We start from a small helical binder already placed against its target, and follow what happens as its side chains change. The target is an HTH iclR-type domain-containing protein from Candidatus Bathyarchaeota archaeon, belonging to a family of domains best known for binding DNA.

Target sequence: MVEWEQALEDISPTTSQFKVLVYLSFKGATQPTDISEQTGIPAGTVRPALRTLLEKGYVKQNEDSSYYSLIPFTEIVSHLYSVVKK

Starting binder sequence: SNNLSKEEKEELRKEVEKYEKFAEREFEKIARKIEEVGGEKRRIAREPLRLSRELVRFILKTAKERASVKLFKLAKELLENFKIAFYAFLQ

Computed backbone of the complex, before any changes:
Amino acid sequence: MVEWEQALEDISPTTSQFKVLVYLSFKGATQPTDISEQTGIPAGTVRPALRTLLEKGYVKQNEDSSYYSLIPFTEIVSHLYSVVKK
Amino acid sequence: SNNLSKEEKEELRKEVEKYEKFAEREFEKIARKIEEVGGEKRRIAREPLRLSRELVRFILKTAKERASVKLFKLAKELLENFKIAFYAFLQ
């Protein structure tokens, strides 16, 4: 089991990687073009963000190229509380 | 940093208080949409809505207590991100 509270400390809440992760944790498996359309984040920003999240082990890619979060929305919220309390 | 004057801190607190009311209105709009859509989407969205709302309230309260521009900016970005996620999910 991954220690979610510590796993997210390497991503700032203001980055596109974090925004994409939050979106996926709530929405579920989503294609990169759909992520871009729904969030308004340019595709040229979404794709590198997904690669970074994949490399960090925070998301996984399905065979149909959709991505989904391995971190539950509740754990992202818990992490944000810890950021604020610091 | 903490380089705001006493007057600037008080103005920030007033702005946060106005935003607290705005944020509650935005969450109420999402809540009404969730109930309007109903069904499985309502079942899935209720807990995320509760958590998001409580988190934004907490951050805004803390921003007000500390007169923190940084926390105020975080709360505003989070509200906007949550709004995007909810409305996309509820379509």
């Amino acid at each position: 089991m991954v220690e979610w509270e510590q796993a997210l400390e390497d991503i700032s809440p203001t980055t596109s990687q974090f925004k994409v992760l939050v979106y996926l944790s709530f929405k579920g498996a989503t294609q990169p073009t759909d992520i871009s359309e729904q969030t308004g984040i340019p595709a040229g920003t979404v794709r590198p963000a997904l690669r970074t999240l994949l490399e960090k082990g925070y998301v996984k890619q399905n065979e149909d190229s959709s991505y989904y979060s391995l971190i539950p929305f509740t754990e992202i919220v818990s992490h944000l509380y810890s950021v604020v309390k610091k | 940093s903490n380089n705001l004057s006493k007057e600037e801190k008080e103005e920030l607190r007033k702005e946060v208080e106005k935003y607290e009311k705005f944020a509650e209105r935005e969450f109420e709009k999402i809540a009404r949409k969730i109930e309007e859509v109903g069904g499985e989407k309502r079942r899935i969205a209720r807990e995320p809505l509760r958590l998001s709302r409580e988190l934004v309230r907490f951050i805004l309260k803390t921003a007000k207590e500390r007169a923190s521009v940084k926390l105020f900016k975080l709360a505003k970005e989070l509200l906007e991100n949550f709004k995007i996620a909810f409305y996309a999910f509820l379509q």

Structures and outcomes alike come from a computer model's judgment of the interface, not from measurement.

The binder lies on the target with its helices 2 and 3. On helix 2, P48 meets the target's F26 and F73, L55 sits among V77, L80 and Y81, and F58, I59 and T62 gather around V84. R66, at the far end of that stretch, uses its side chain to hydrogen-bond the backbone of the target's V84. On helix 3, F82 touches the target's V22 and F73, A85, F86 and F89 meet F26, and A88 lies against Y23 and Q38. The surface is thus largely greasy, with lysines such as K19, K27 and K85 around it. Before reading each outcome, try to predict it from the side chains alone.

The first design makes two changes on the binder's helix 2, P48S and I59L. It ranks lower than the starting design, which stays the current lead. S48 still touches the target's F26 and F73, and L59 still touches V84. Serine offers less greasy surface than proline, which may contribute, but the two changes come together and the cost can't be assigned to either.

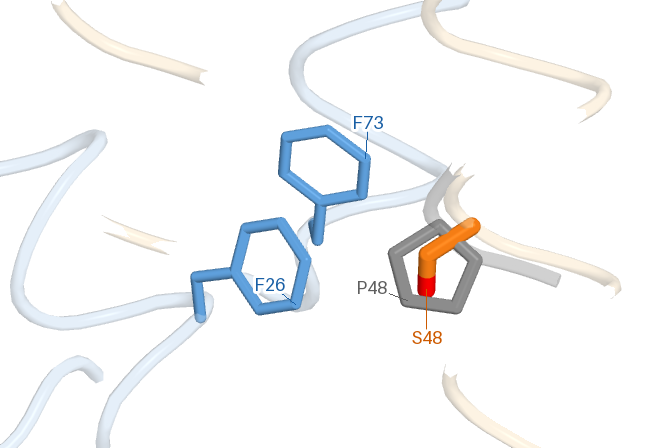
Close-up of P48S, with the old side chain in gray, the new one in orange and the target's F26 and F73 in blue. These views use one predicted model apiece and draw its polar contacts as dashes; the description keeps to bonds found in a majority of the models.

The next design combines L51I on helix 2 with F86Y on helix 3. The pair is disfavored by the calculation, and the current lead is unchanged. I51 trades the target's T74 for V77, while Y86 stays against F26. One plausible cost is tyrosine's polar hydroxyl in a greasy setting, though the design can't separate that from the change at 51.

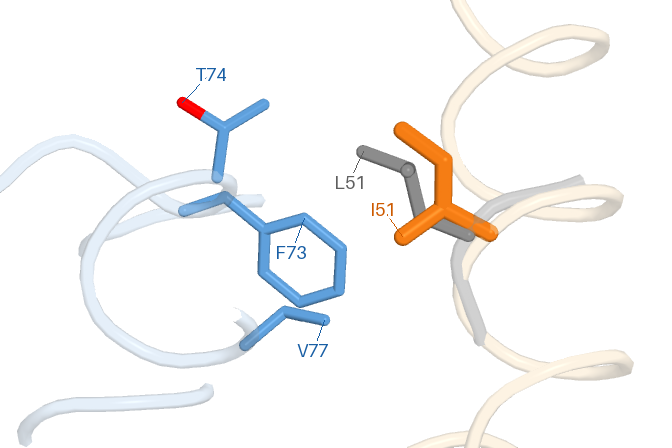
Close-up of L51I beside the target's F73, T74 and V77.

Now come E54R on helix 2 and N81L on helix 3. Together they are computed to be favorable, so both are carried forward into a new current lead. R54 is as marginal to the interface as E54 was, just grazing the target's Y81. Position 81 shows more: N81 touches only K19, whereas L81 touches both K19 and V22. Leucine's greasy side chain probably suits V22 better than a polar asparagine does, but no design separates the two changes.

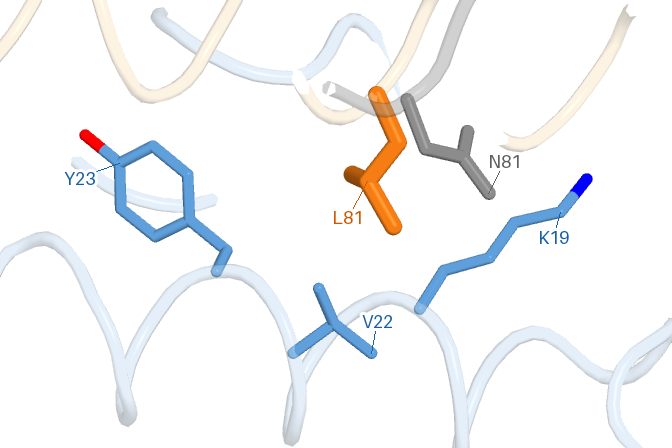
Close-up of N81L beside the target's K19, V22 and Y23.

E77Y changes a helix 3 residue that rests against the target's K19. The design ranks lower and is set aside. Y77 actually gains contacts, reaching P13 and T14 and hydrogen-bonding the backbone of P13 through its side chain. Meanwhile the binder's I84 loses the target's Y23, and A88 loses K27. Removing a negative charge beside a lysine may also count against it. A new hydrogen bond, then, is no guarantee of a better computed interface.

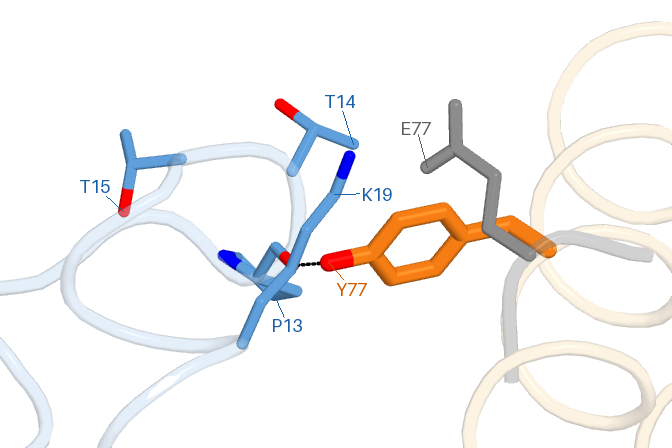
Close-up of E77Y beside the target's P13, T14, T15 and K19.

L55K puts a lysine in the middle of helix 2, where L55 touches the target's V77, L80 and Y81. Computed binding goes down sharply, and the current lead stays. The model can no longer place the binder reliably, so there are no new contacts to interpret. The likely reason is that a charged side chain is poorly suited to such greasy surroundings.

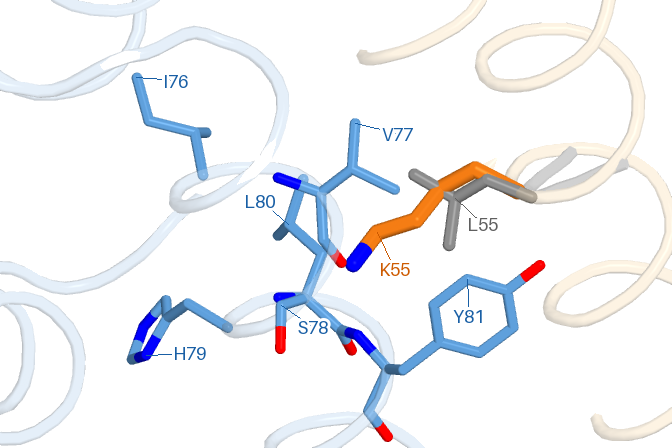
L55K laid onto the earlier design's pose, beside the target's I76, V77, S78, H79, L80 and Y81.

L74E makes a similar swap of greasy for charged, this time on helix 3, where L74 only grazes the target's P13 and V84. It ranks far lower and isn't kept. Here too the model loses any reliable placement. L74's slight contacts don't explain so large a drop; they show only that a residue can matter more to the prediction than its contacts suggest.

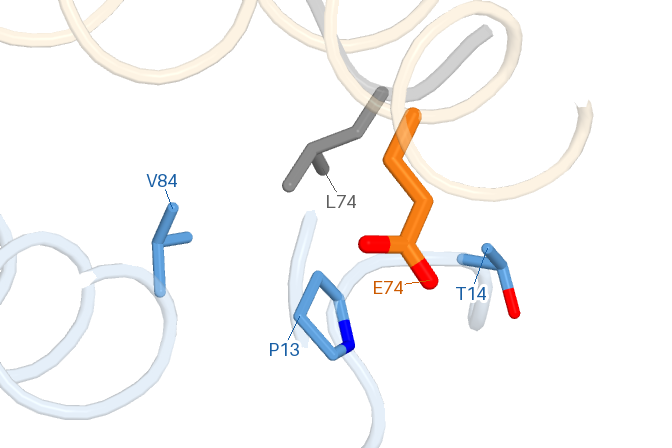
Close-up of L74E beside the target's P13, T14 and V84.

F82A trims a large aromatic on helix 3 down to a single methyl group. The calculation disfavors it strongly, and F82 remains in the current lead. F82 touches the target's V22 and F73; A82 keeps no lasting hold on the target at all. Alanine is probably just too small to fill the space that phenylalanine occupies.

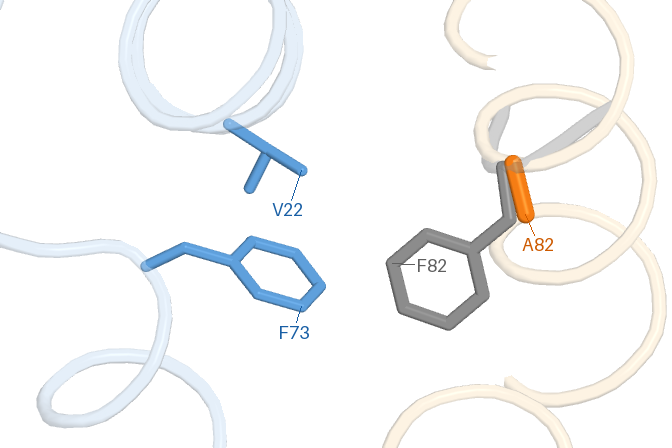
Close-up of F82A beside the target's V22 and F73.

T62V, on helix 2, swaps a hydroxyl for a methyl at nearly constant size. The design ranks level with the current lead and doesn't replace it. T62 and V62 both rest on the target's V84. The similar size and preserved contact fit a neutral result, and suggest that threonine's hydroxyl contributes little here.

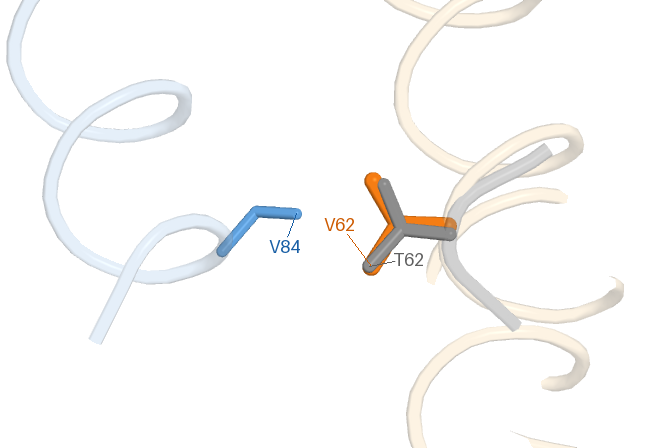
Close-up of T62V beside the target's V84.

R66Y replaces the arginine whose side chain hydrogen-bonds the backbone of the target's V84. It is computed to be unfavorable, so R66 stays. Y66 makes no lasting contact with the target. Tyrosine can form hydrogen bonds in principle, but in this model it doesn't replace the one that is lost, which is the probable cost.

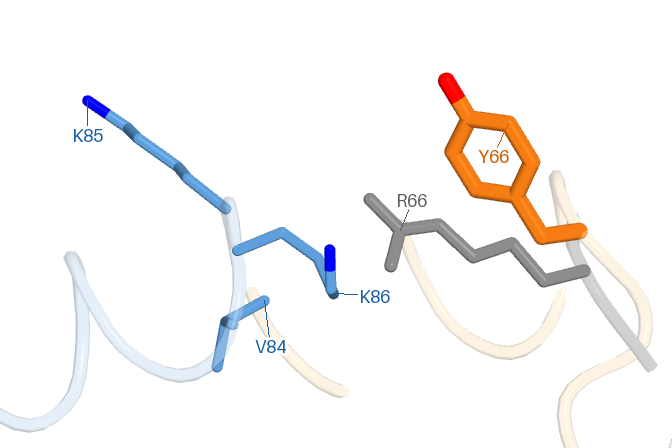
Close-up of R66Y beside the target's V84, K85 and K86.

A88N enlarges a small residue near the end of helix 3 and makes it polar. Computed binding goes down, and the change is dropped. A88 touches the target's Y23 and K27. N88 leaves both and turns to Q38, which it also hydrogen-bonds. The new polar contact apparently doesn't repay the lost ones.

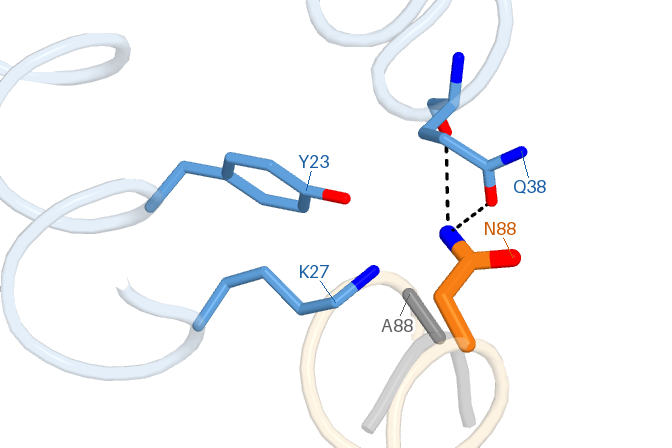
Close-up of A88N beside the target's Y23, K27 and Q38.

A88M keeps position 88 greasy but makes it much longer. This one ranks far below the current lead, which stands. M88, too, gives up the target's Y23 and K27 for Q38, and the neighboring I84 loses Y23 as well. Since a greasy residue fares no better here than a polar one, size looks like a likely part of the problem.

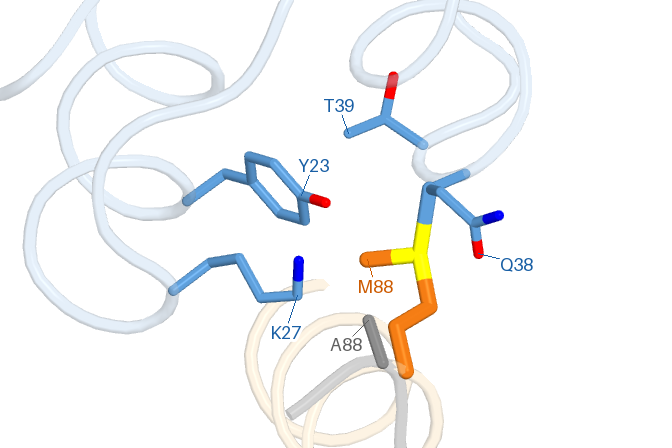
Close-up of A88M beside the target's Y23, K27, Q38 and T39.

L55M returns to the middle of helix 2 with a milder change, one greasy side chain for another. Even so, it falls far below the current lead and is discarded. M55 touches the same target residues as L55: V77, L80 and Y81. The contacts therefore don't explain the drop. What can be said is that keeping this position greasy isn't enough for the model.

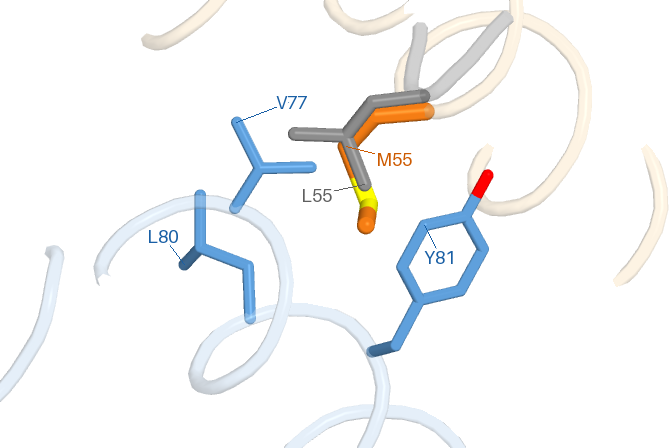
Close-up of L55M beside the target's V77, L80 and Y81.

F82E and I84S arrive together on helix 3. The calculation disfavors the pair heavily, and neither is kept. F82 touches the target's V22 and F73, but E82 only grazes F73. I84 rests on Y23, Q38 and T39; S84 instead hydrogen-bonds the backbone of Q38 through its side chain. Replacing greasy surface with charge and polarity is a likely cause, although the split between the two positions is unknown.

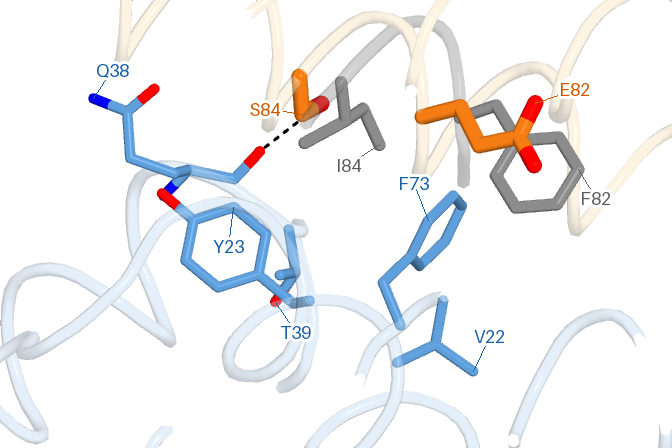
Close-up of F82E and I84S beside the target's V22, Y23, Q38, T39 and F73.

A88Y places a large aromatic at position 88. The design ranks lower, and A88 is retained. As with asparagine and methionine, the new side chain exchanges the target's Y23 and K27 for Q38. The binder's L74 regains a contact with P13, but that doesn't rescue the prediction. Bulk is again the simplest suspect.

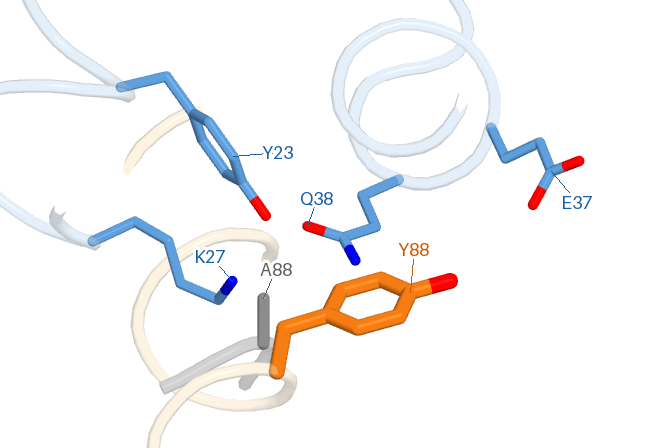
Close-up of A88Y beside the target's Y23, K27, E37 and Q38.

R66E on helix 2 is now joined by A88N on helix 3. The two are computed to be very unfavorable, and the current lead holds. E66 loses the hydrogen bond to the backbone of the target's V84 and finds no lasting contact, while N88 again moves to Q38. A88N alone costs less than this pair, so R66E probably adds to the damage, perhaps through its reversed charge.

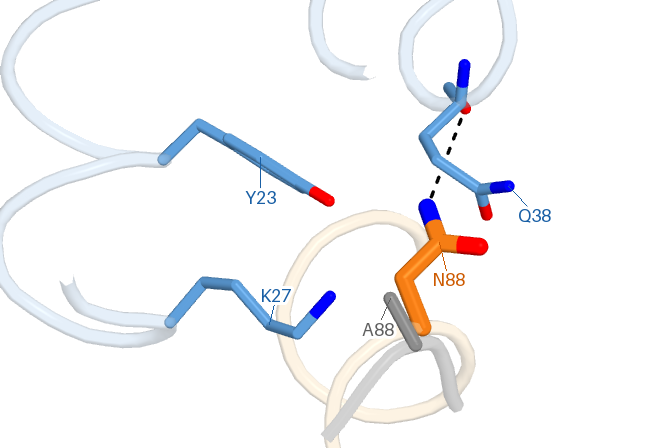
Close-up of A88N, from the design that also carries R66E, beside the target's Y23, K27 and Q38.

R66S shortens the same arginine to a small polar residue. It is disfavored by the calculation, and R66 is kept once more. S66 has no lasting contact with the target, and the bond to the backbone of V84 is gone. Serine is polar, but probably too short to do arginine's job.

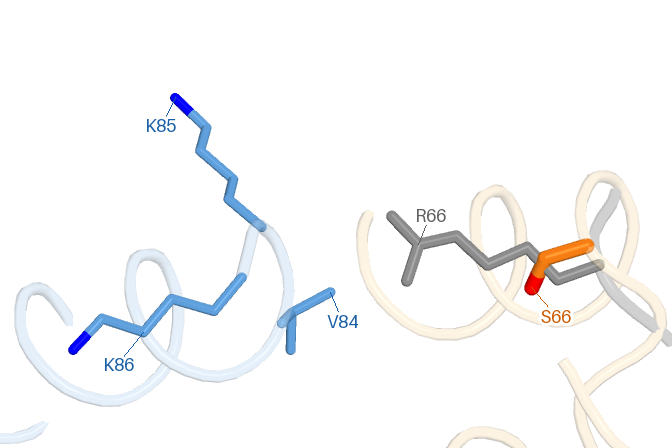
Close-up of R66S beside the target's V84, K85 and K86.

L51T on helix 2 comes with A88E on helix 3. This design ranks far lower and goes no further. T51 touches the target's V77, where L51 just grazes T74. E88 keeps K27, adds Q38 and loses Y23. A negative charge near K27 might look promising, yet it doesn't save the design. The two changes aren't separated, so neither can be blamed alone.

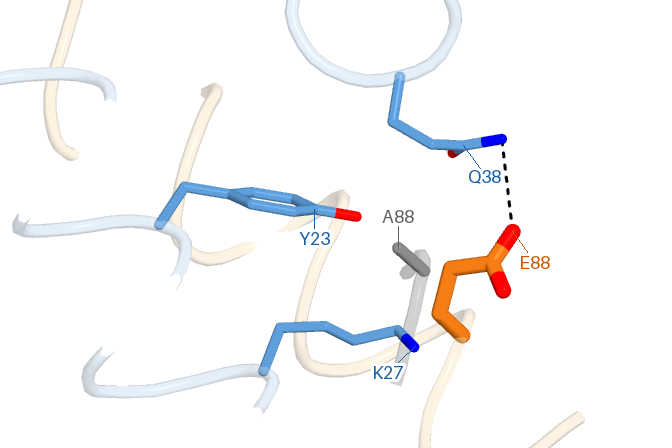
Close-up of A88E beside the target's Y23, K27 and Q38.

L71D puts an acid near the start of the binder's helix 3, where L71 rests on the target's V84. Computed binding goes up, and D71 joins the current lead. Yet D71 only grazes V84, so the contact gets weaker while the prediction improves. The contacts don't explain this gain, and it is safer to leave the reason open.

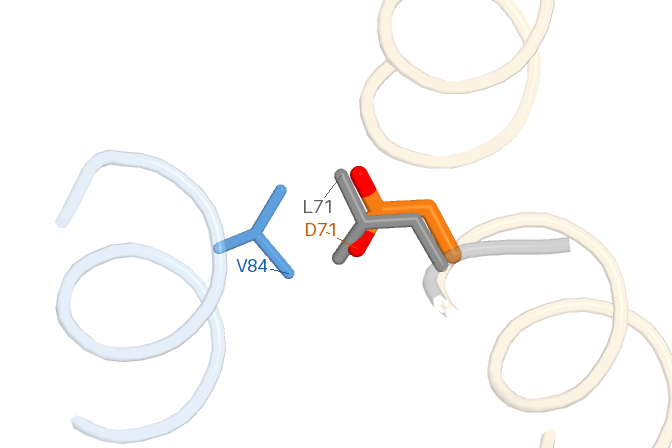
Close-up of L71D beside the target's V84.

F86M exchanges an aromatic for a flexible, greasy side chain on helix 3. It is favored by the calculation and becomes part of the current lead. M86 still rests on the target's F26, and the binder's L51 now also reaches F73. Methionine's flexibility may let it keep the greasy contact while its neighbors settle, though that is only an inference.

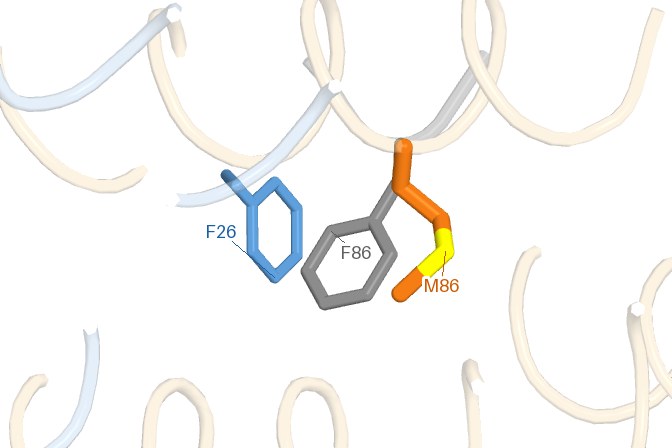
Close-up of F86M beside the target's F26.

The best design overall is therefore the starting binder with E54R, N81L, L71D and F86M, and it ranks far above the start.

Final binder sequence: SNNLSKEEKEELRKEVEKYEKFAEREFEKIARKIEEVGGEKRRIAREPLRLSRRLVRFILKTAKERASVKDFKLAKELLELFKIAMYAFLQ

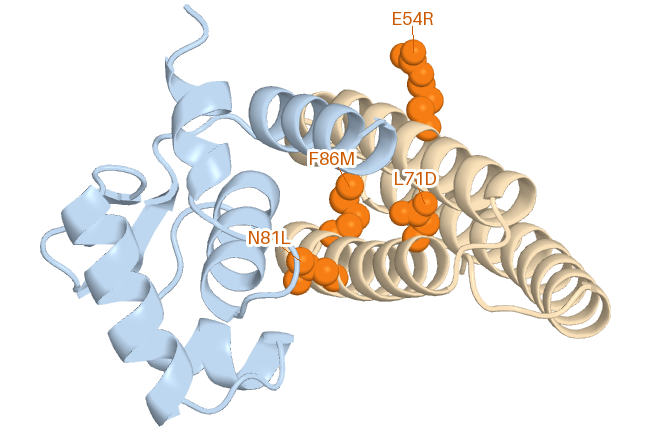
The whole final complex, with the target in pale blue, the binder in pale orange and the side chains that differ from the start as orange spheres.

What does this target want from a binder? The predictions favor a greasy core on two helices. L55 faces the target's V77, L80 and Y81, and neither lysine nor methionine replaces it. F82 faces V22 and F73; alanine is heavily penalized there, and glutamate fails too, though alongside I84S. L74 should not become glutamate, even though its own contacts are slight.

At 86, beside the target's F26, methionine is favored over phenylalanine; tyrosine appears only in a losing pair. Leucine at 81, near K19 and V22, belongs to a winning pair with E54R, so its own share is unproven.

Around that core, the needs are more specific. Position 66 wants arginine, whose side chain bonds the backbone of V84: tyrosine and serine both lose that bond and rank lower, as does glutamate in a pair. Position 88 wants small alanine against Y23 and K27. Asparagine, methionine and tyrosine each rank lower there, glutamate does so in a pair, and all four lose Y23. Glutamate is preferred to tyrosine at 77, near K19. Position 62 accepts threonine or valine equally, and 71 favors aspartate over leucine for reasons the contacts don't reveal.

The predictions advise against charge in the greasy core, bulk at 88, and trading established contacts for a new hydrogen bond. The losses involving P48S, I59L, L51I and L51T all come from paired changes, so those positions remain open questions. Whether any of these designs truly binds is unknown.